The target is the bacterial transcriptional repressor NrdR.

Target sequence: MKCPFCGSTKHEVVETRVAEEGRSLRRRRECPSCQKRFTTYERVDRLPIVVIKRKGTREVYDRNKAKGGLIKSSENTTITNEQIEQILDDLENDLRKLESTEVESKKIGDLLARKLKKLSKIAYIRFASVFRRFVDVEDFEKEIKKLL

Starting binder sequence: SREEELKRIGKELDRLAIIIFNKLEELERISRRLNRLRRLIRKYPGSKKGKKYEKKERKAYKKGEKLVKELVKLMRRYNKLLKKKGIKPNKWFQ

Folding the sequences together gives this model.
Amino acid sequence: MKCPFCGSTKHEVVETRVAEEGRSLRRRRECPSCQKRFTTYERVDRLPIVVIKRKGTREVYDRNKAKGGLIKSSENTTITNEQIEQILDDLENDLRKLESTEVESKKIGDLLARKLKKLSKIAYIRFASVFRRFVDVEDFEKEIKKLL
Amino acid sequence: SREEELKRIGKELDRLAIIIFNKLEELERISRRLNRLRRLIRKYPGSKKGKKYEKKERKAYKKGEKLVKELVKLMRRYNKLLKKKGIKPNKWFQ
């Protein structure tokens, strides 16, 4: 890494602190060539999560798209915006624990539905009927018959 | 009025959602009971005890079949009302 003042590639770390609630290391560095100080941040490099749709198409996971589905499902329920954000945080933690950076859209839908089920019967059924496999009554029947 | 009709449809959708949810939970309970009974049937083959469990399993299965038929009718009505409100399926998660 080059010093931003003189271009030297040699510099010493003089202080390290945990930053961003443990997500990064803040380091104060001093350039031995020009004796100026600068700050750097070190973070884990995270690959994007890729969503594989039912037809095999691929798109990058977008928190705002998932959030939109939760918001629509939660209209006129007791679910708060804070609860929606927590659901998304929990989902993203679950996805990052997977050994693959690719995930089927069905898995994301199932995880979201499970979290909604704990909060509101109405939101769960809205989400299941609009955003999951219950869209077609024939698919719904096949799914619930498996329980017998 | 059109506005009153849409409000009534929304209330009916929410009412149906609760009923469908509760019946789905009942079906899951029946499923768990069926699995337990089938394990017991396998444990006591050809015995009077096993035949008693078989009778209970058939009774629970028939209750489950009736519940599936009810759920299909309820979901069909739910989806019909969604169409009346102009709500279309979103396949984002499919």

Every structure and every effect on binding described here is a computed prediction, and none has been measured.

## Binder positions 36 and 79

Is a mutant with lysine in place of Arg36 and leucine in place of Asn79 predicted to outperform the starting binder?

Yes, it is. Position 36, in the binder's first helix, makes no lasting target contact with either residue. In the second helix, Asn79 only grazes the target, whereas leucine rests against the target's Asp136 and Val137. That nonpolar contact is the likelier source of the gain, though the replacements are not tested separately. This mutant becomes the parent sequence, the basis for further replacements and comparisons.

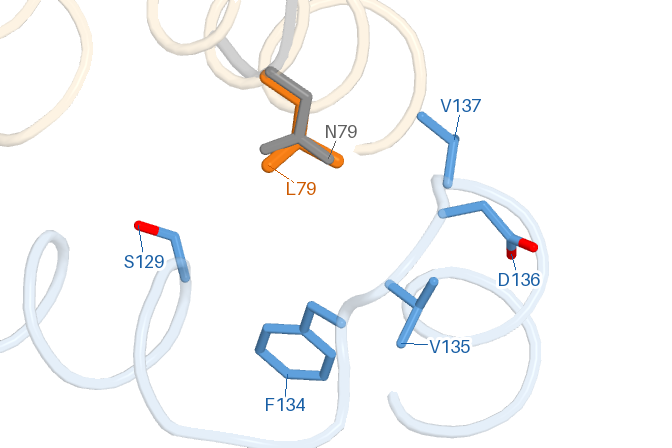
Leucine in place of Asn79 near the target's Phe134, Val135, Asp136 and Val137, with the old side chain gray, the new one orange and target residues blue. These views use one predicted model apiece and draw its polar contacts as dashes; only those that persist from model to model count as bonds in the text.

## Binder positions 21 and 78

I only have budget for mutants that improve predicted binding. Does one with tyrosine in place of Phe21 and phenylalanine in place of Tyr78 qualify?

It doesn't; predicted binding falls sharply. First-helix position 21 still lies against the target's Lys117, Lys121, Tyr124 and Ile125, and second-helix position 78 still meets Ile125 and Ser129. The binder's Glu28 loses its salt bridge to the target's Lys117. Adding a hydroxyl to one ring or removing it from the other may be costly, but the contacts don't show which. The parent sequence stays.

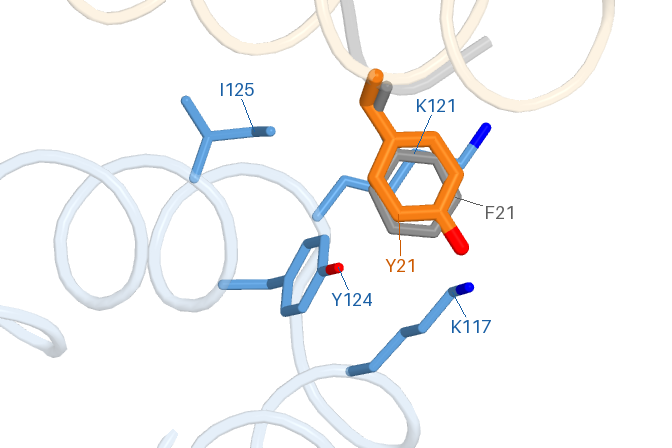
Tyrosine in place of Phe21, with the target's Lys117, Lys121, Tyr124 and Ile125.

## Binder positions 22 and 61

Would methionine in place of Asn22 and phenylalanine in place of Tyr61 leave predicted binding unaffected?

No, it drops, and neither is kept. Asn22, in the first helix, hydrogen-bonds to the target's Lys121, while methionine merely leans against it. Either ring at second-helix position 61 touches the target's Leu148, so the missing polar partner for the lysine is the more plausible cause.

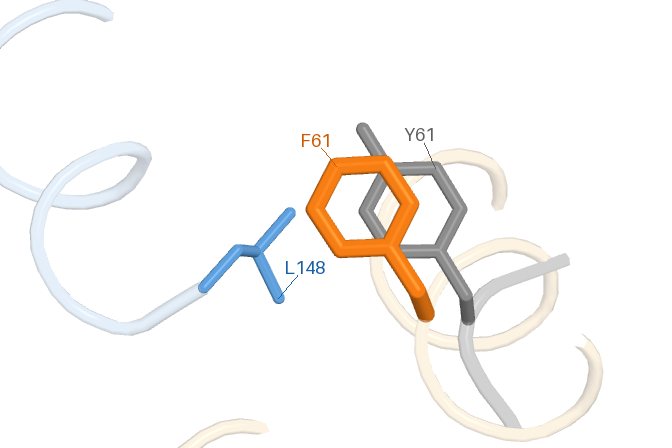
Phenylalanine in place of Tyr61, beside the target's Leu148.

## Binder positions 14, 20 and 78

If we put proline in place of Asp14, leucine in place of Ile20 and phenylalanine in place of Tyr78, do we lose predicted affinity?

Yes, a great deal, so the parent sequence stands. Proline gives up Asp14's salt bridge to the target's Arg126 and, lacking a backbone amide hydrogen, may distort the first helix. Further along that helix, Leu20 makes fuller contact with the target's Ile125. Phe78 keeps the tyrosine's contacts and also reaches the target's Arg126, but the extra contact does not rescue the mutant.

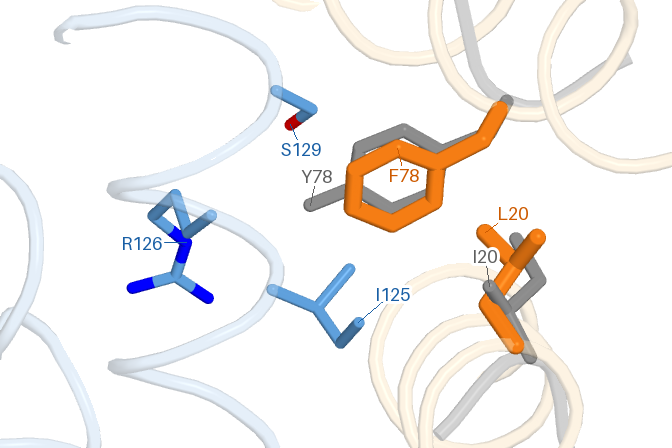
Phenylalanine in place of Tyr78 and leucine in place of Ile20, near the target's Ile125, Arg126 and Ser129.

## Binder positions 20, 72 and 82

Does a mutant with alanine in place of Ile20, lysine in place of Val72 and tyrosine in place of Leu82 beat the parent sequence in predicted binding?

No, it falls far behind and is dropped. Position 20 remains marginal. In the second helix, Lys72 adds a salt bridge to the target's Glu141, which valine only touches, and Tyr82 firms up a faint contact with the target's Val130. Meanwhile, the binder's Leu79 and Ile87 lose the target's Asp136 and Val130, respectively. The larger side chains may be displacing their neighbors.

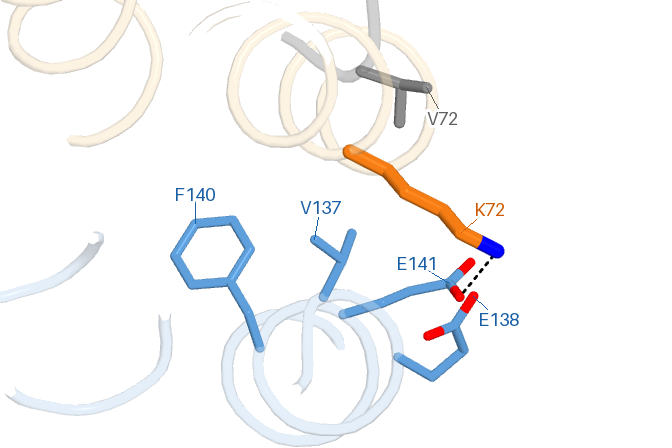
Lysine in place of Val72, near the target's Val137, Glu138, Phe140 and Glu141.

## Binder positions 14 and 17

On a budget that covers only predicted improvements, do glutamine in place of Asp14 and glutamate in place of Ala17 qualify?

They don't; predicted binding is much weaker, and the parent sequence is unchanged. Gln14 loses Asp14's contact with the target's Ile122 and its salt bridge to Arg126. Glu17, one helical turn along, takes over that bridge. However, it puts a long, charged side chain where alanine sits against the target's Ile122 and Ile125, probably a poor match for that greasy patch.

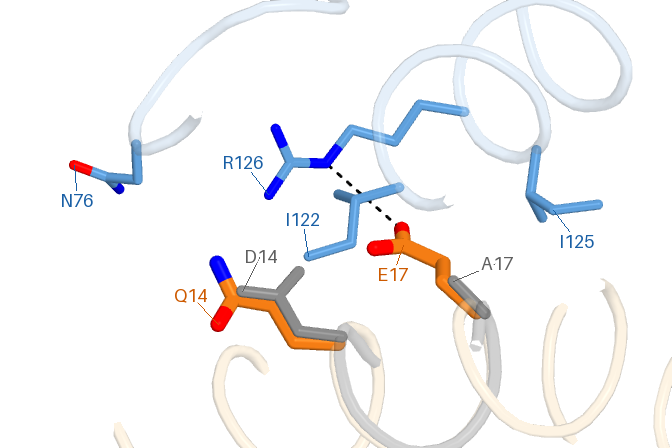
Glutamate in place of Ala17 and glutamine in place of Asp14, with the target's Asn76, Ile122, Ile125 and Arg126.

## Binder positions 31, 78 and 79

Is predicted binding indifferent to aspartate in place of Ser31, phenylalanine in place of Tyr78 and valine in place of Leu79?

No, it drops steeply, and none is retained. Asp31, in the first helix, loses serine's hydrogen bond to the backbone of the target's Leu147, perhaps because a carboxylate has no hydrogen to donate. The shorter Val79 touches the target's Val135 instead of Asp136 and Val137. Phe78 keeps the old contacts, although every mutant carrying it so far has fared badly.

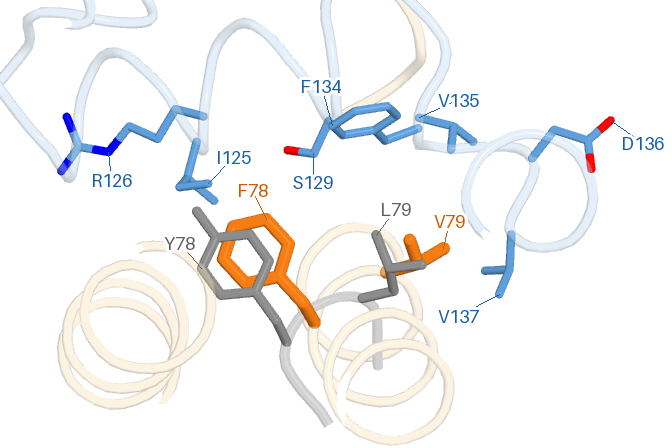
Valine in place of Leu79 and phenylalanine in place of Tyr78, near the target's Ile125, Ser129, Val135, Asp136 and Val137.

## Binder positions 22 and 88

With histidine in place of Asn22 and alanine in place of Lys88, do we lose predicted affinity?

Yes, it falls, so we keep the parent sequence. Position 88, in the binder's terminal loop, only brushes the target's Val130 either way. Histidine, like methionine, touches the target's Lys121 without asparagine's hydrogen bond, which again suggests that proximity alone does not satisfy this lysine.

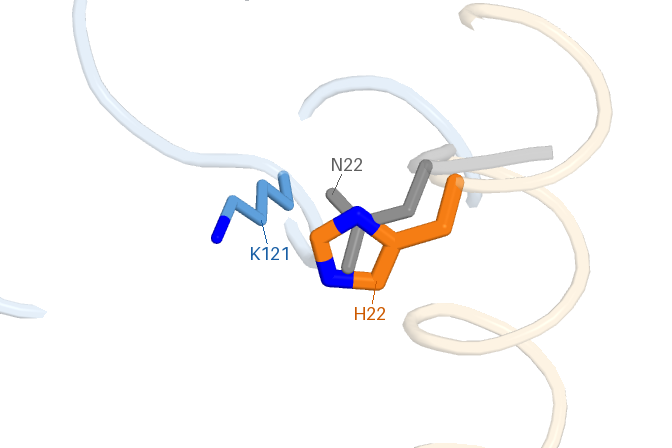
Histidine in place of Asn22, beside the target's Lys121.

## Binder positions 10, 14 and 22

Are aspartate in place of Gly10, asparagine in place of Asp14 and aspartate in place of Asn22 together predicted to outperform the parent sequence?

Yes, and this mutant becomes the new parent sequence. Gly10 has no steady contact, whereas Asp10 hydrogen-bonds to the target's Asn76. Asn14 trades the salt bridge with the target's Arg126 for a hydrogen bond to the Asn76 backbone, while still touching Ile122. Asp22 turns the hydrogen bond with the target's Lys121 into a salt bridge.

The binder's Tyr78 now hydrogen-bonds to the target's Arg126, though the terminal loop loses some backbone bonds. The new polar pairings along the first helix plausibly explain the gain, but no single replacement can claim it.

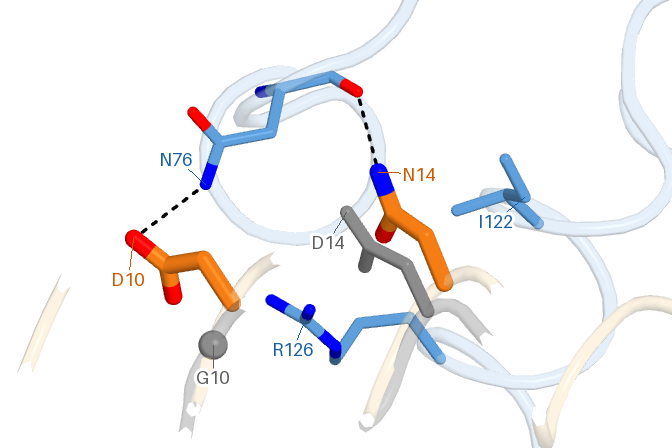
Asparagine in place of Asp14 and aspartate in place of Gly10, with the target's Asn76, Ile122 and Arg126.

## Binder positions 17 and 87

If I can only afford predicted gains, should I order isoleucine in place of Ala17 with tryptophan in place of Ile87?

No; predicted binding goes down heavily, and the parent sequence stays. Trp87, in the loop, touches the target's Val130 as isoleucine does. Ile17 meets the target's Arg126 instead of Ile122 and Ile125, the binder shifts, and the hydrogen bonds to the target's Asn76 disappear. Taken with the glutamate mutant, this hints that position 17 has little room to spare.

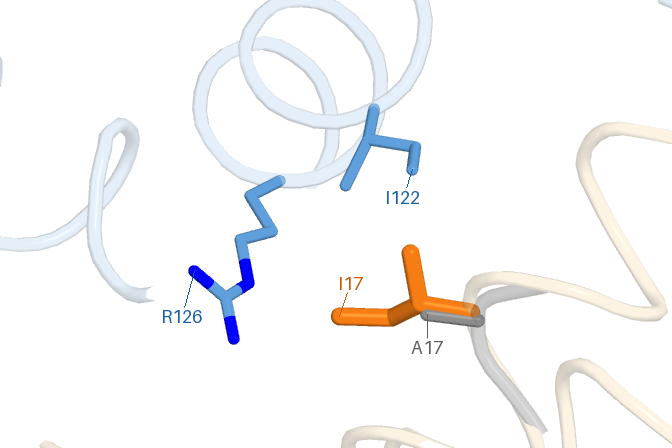
Isoleucine in place of Ala17, near the target's Ile122 and Arg126, with the old binder overlaid on the new pose.

## Binder positions 85 and 93

Is it true that phenylalanine in place of Lys85 and methionine in place of Phe93 leave predicted binding as it is?

No, it drops a long way, and both are discarded. Replacing Lys85, in the second helix, removes a salt bridge to the target's Glu75 and supplies no steady contact instead. In the loop, Phe93 nestles among the target's Ala66, Ile108 and Leu112, while methionine moves to Phe131. A flexible chain may fill that hydrophobic site less well than a ring.

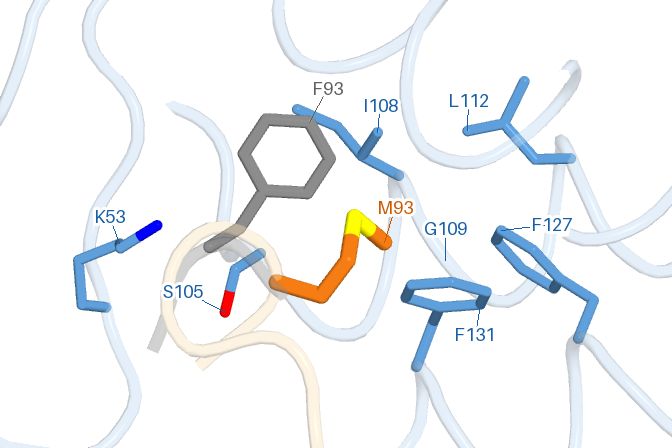
Methionine in place of Phe93, near the target's Ile108, Leu112, Phe127 and Phe131.

## Binder positions 24, 75 and 91

Do we sacrifice predicted affinity with phenylalanine in place of Leu24, arginine in place of Met75 and glutamate in place of Lys91?

Yes, it falls greatly, so none is carried forward. Leu24 and Met75, one from each helix, both lie against the target's Phe134 and Phe140. Both replacements lose Phe134, and arginine brings charge to an aromatic patch that probably prefers nonpolar partners. In the loop, Glu91 removes a like-charge encounter with the target's Arg54, but any benefit is outweighed.

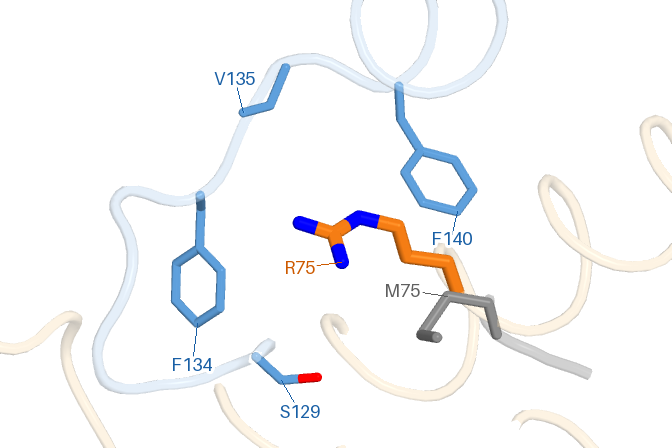
Arginine in place of Met75, near the target's Ser129, Phe134, Val135 and Phe140.

## Binder positions 6 and 65

Is a mutant with asparagine in place of Leu6 and methionine in place of Glu65 predicted to bind better than the parent sequence?

No, the two are on par, and the parent sequence is retained. Position 6, early in the first helix, has no lasting target contact in either form. Met65, in the second, settles against the target's Leu148, which glutamate only skims. The binder's Val68 loses that same leucine, so contact may simply be redistributed.

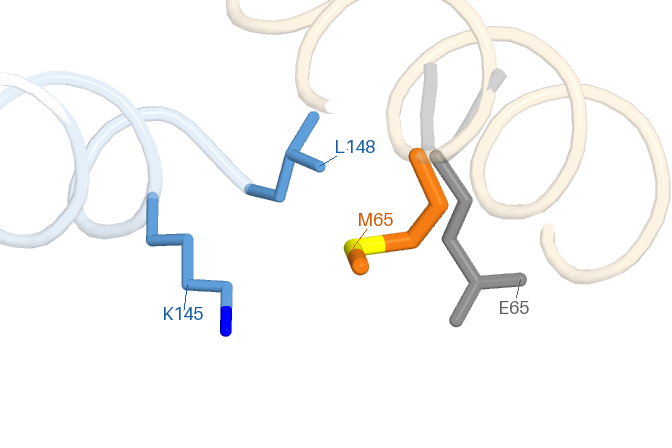
Methionine in place of Glu65, near the target's Lys145 and Leu148.

## Binder positions 10, 21 and 65

Do glutamate in place of Asp10, leucine in place of Phe21 and leucine in place of Glu65 earn a place in a budget reserved for predicted improvements?

They don't; predicted binding is far lower, and the parent sequence stands. Glu10 keeps the hydrogen bond to the target's Asn76 and adds a salt bridge to Arg126, while Leu65 gains contact with the target's Leu148. Leu21, however, no longer reaches the target's Lys117, and the binder's Asp22 loses its bridge to Lys121. Since the tyrosine mutant also suffers, this site may favor phenylalanine's particular shape and nonpolar ring.

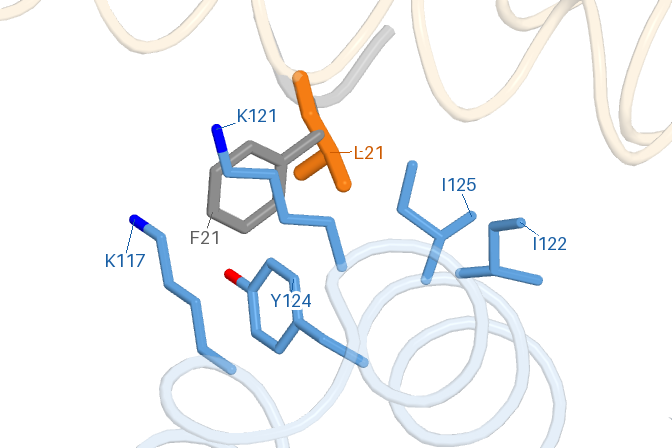
Leucine in place of Phe21, with the target's Lys117, Lys121, Ile122, Tyr124 and Ile125.

## Binder positions 78, 79 and 91

Would isoleucine in place of Tyr78, threonine in place of Leu79 and valine in place of Lys91 leave predicted binding unaffected?

No, it declines sharply, and the mutant is set aside. Ile78 loses tyrosine's contacts with the target's Ile125 and Ser129 and its hydrogen bond to Arg126. Thr79, like valine earlier, touches the target's Val135 instead of Asp136 and Val137. Val91 finds the target's Phe131, but the binder shifts and loses its bonds to Asn76. The shorter side chains probably leave the second helix poorly seated.

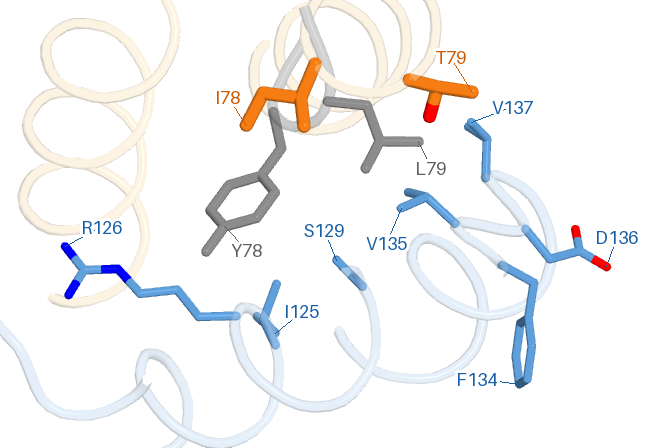
Threonine in place of Leu79 and isoleucine in place of Tyr78, near the target's Ile125, Arg126, Ser129, Val135 and Val137.

## Binder positions 27, 78 and 82

If we put valine in place of Leu27, leucine in place of Tyr78 and valine in place of Leu82, does predicted affinity suffer?

Yes, severely, and the parent sequence stays. Val27, in the first helix, keeps the target's Leu147 but loses Ile144. Neither Leu78 nor Val82 holds a steady target contact, whereas the residues they replace both reach the target's Arg126. Each replacement shrinks a side chain, so lost reach is a likely shared cause.

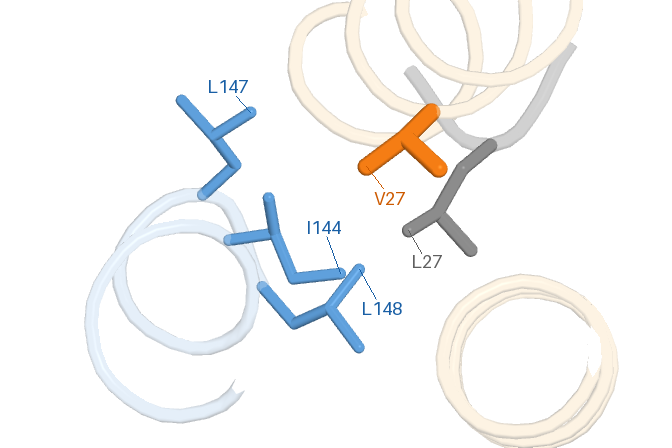
Valine in place of Leu27, near the target's Ile144, Leu147 and Leu148.

## What does this target want from a binder?

The best design carries Asp10, Asn14, Asp22, Lys36 and Leu79. It is predicted to bind far better than the starting binder, and its interface is modelled with confidence.

Final binder sequence: SREEELKRIDKELNRLAIIIFDKLEELERISRRLNKLRRLIRKYPGSKKGKKYEKKERKAYKKGEKLVKELVKLMRRYLKLLKKKGIKPNKWFQ

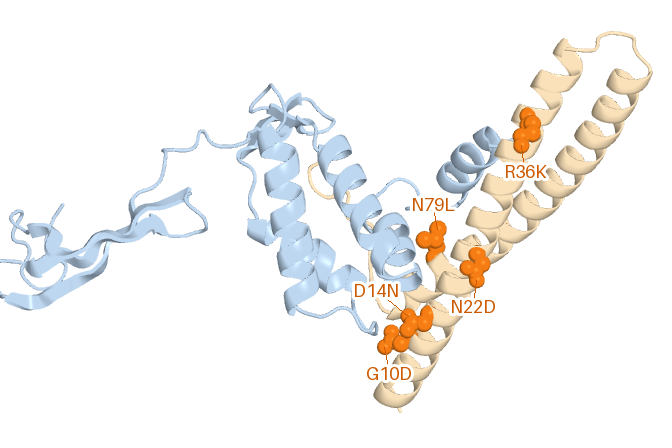
The final complex, with the target pale blue, the binder pale orange and side chains that differ from the start as orange spheres.

Because the replacements come in groups, preferences at single positions are inferences. The predictions favor a well-fitted, largely nonpolar core on the binder: a small Ala17 against the target's Ile122 and Ile125, Phe21 against Tyr124 and its neighbors, Leu24 and Met75 against Phe134 and Phe140, Leu27 against Ile144 and Leu147, Leu79 against Val137, and Phe93 against Ile108 and Leu112. Binder position 78 appears to need tyrosine, which offers both a ring and a hydroxyl.

Around that core, the predictions favor matched polar partners: the binder's Asp10 and Asn14 for the target's Asn76, Asp22 for Lys121, Ser31 for the Leu147 backbone, and Lys85 for Glu75. They argue against proline in the first helix, bulk at position 17, charge at position 75, and shorter side chains at positions 27, 78, 79 and 82. An added salt bridge is no guarantee of better predicted binding, especially when established contacts are lost along the way.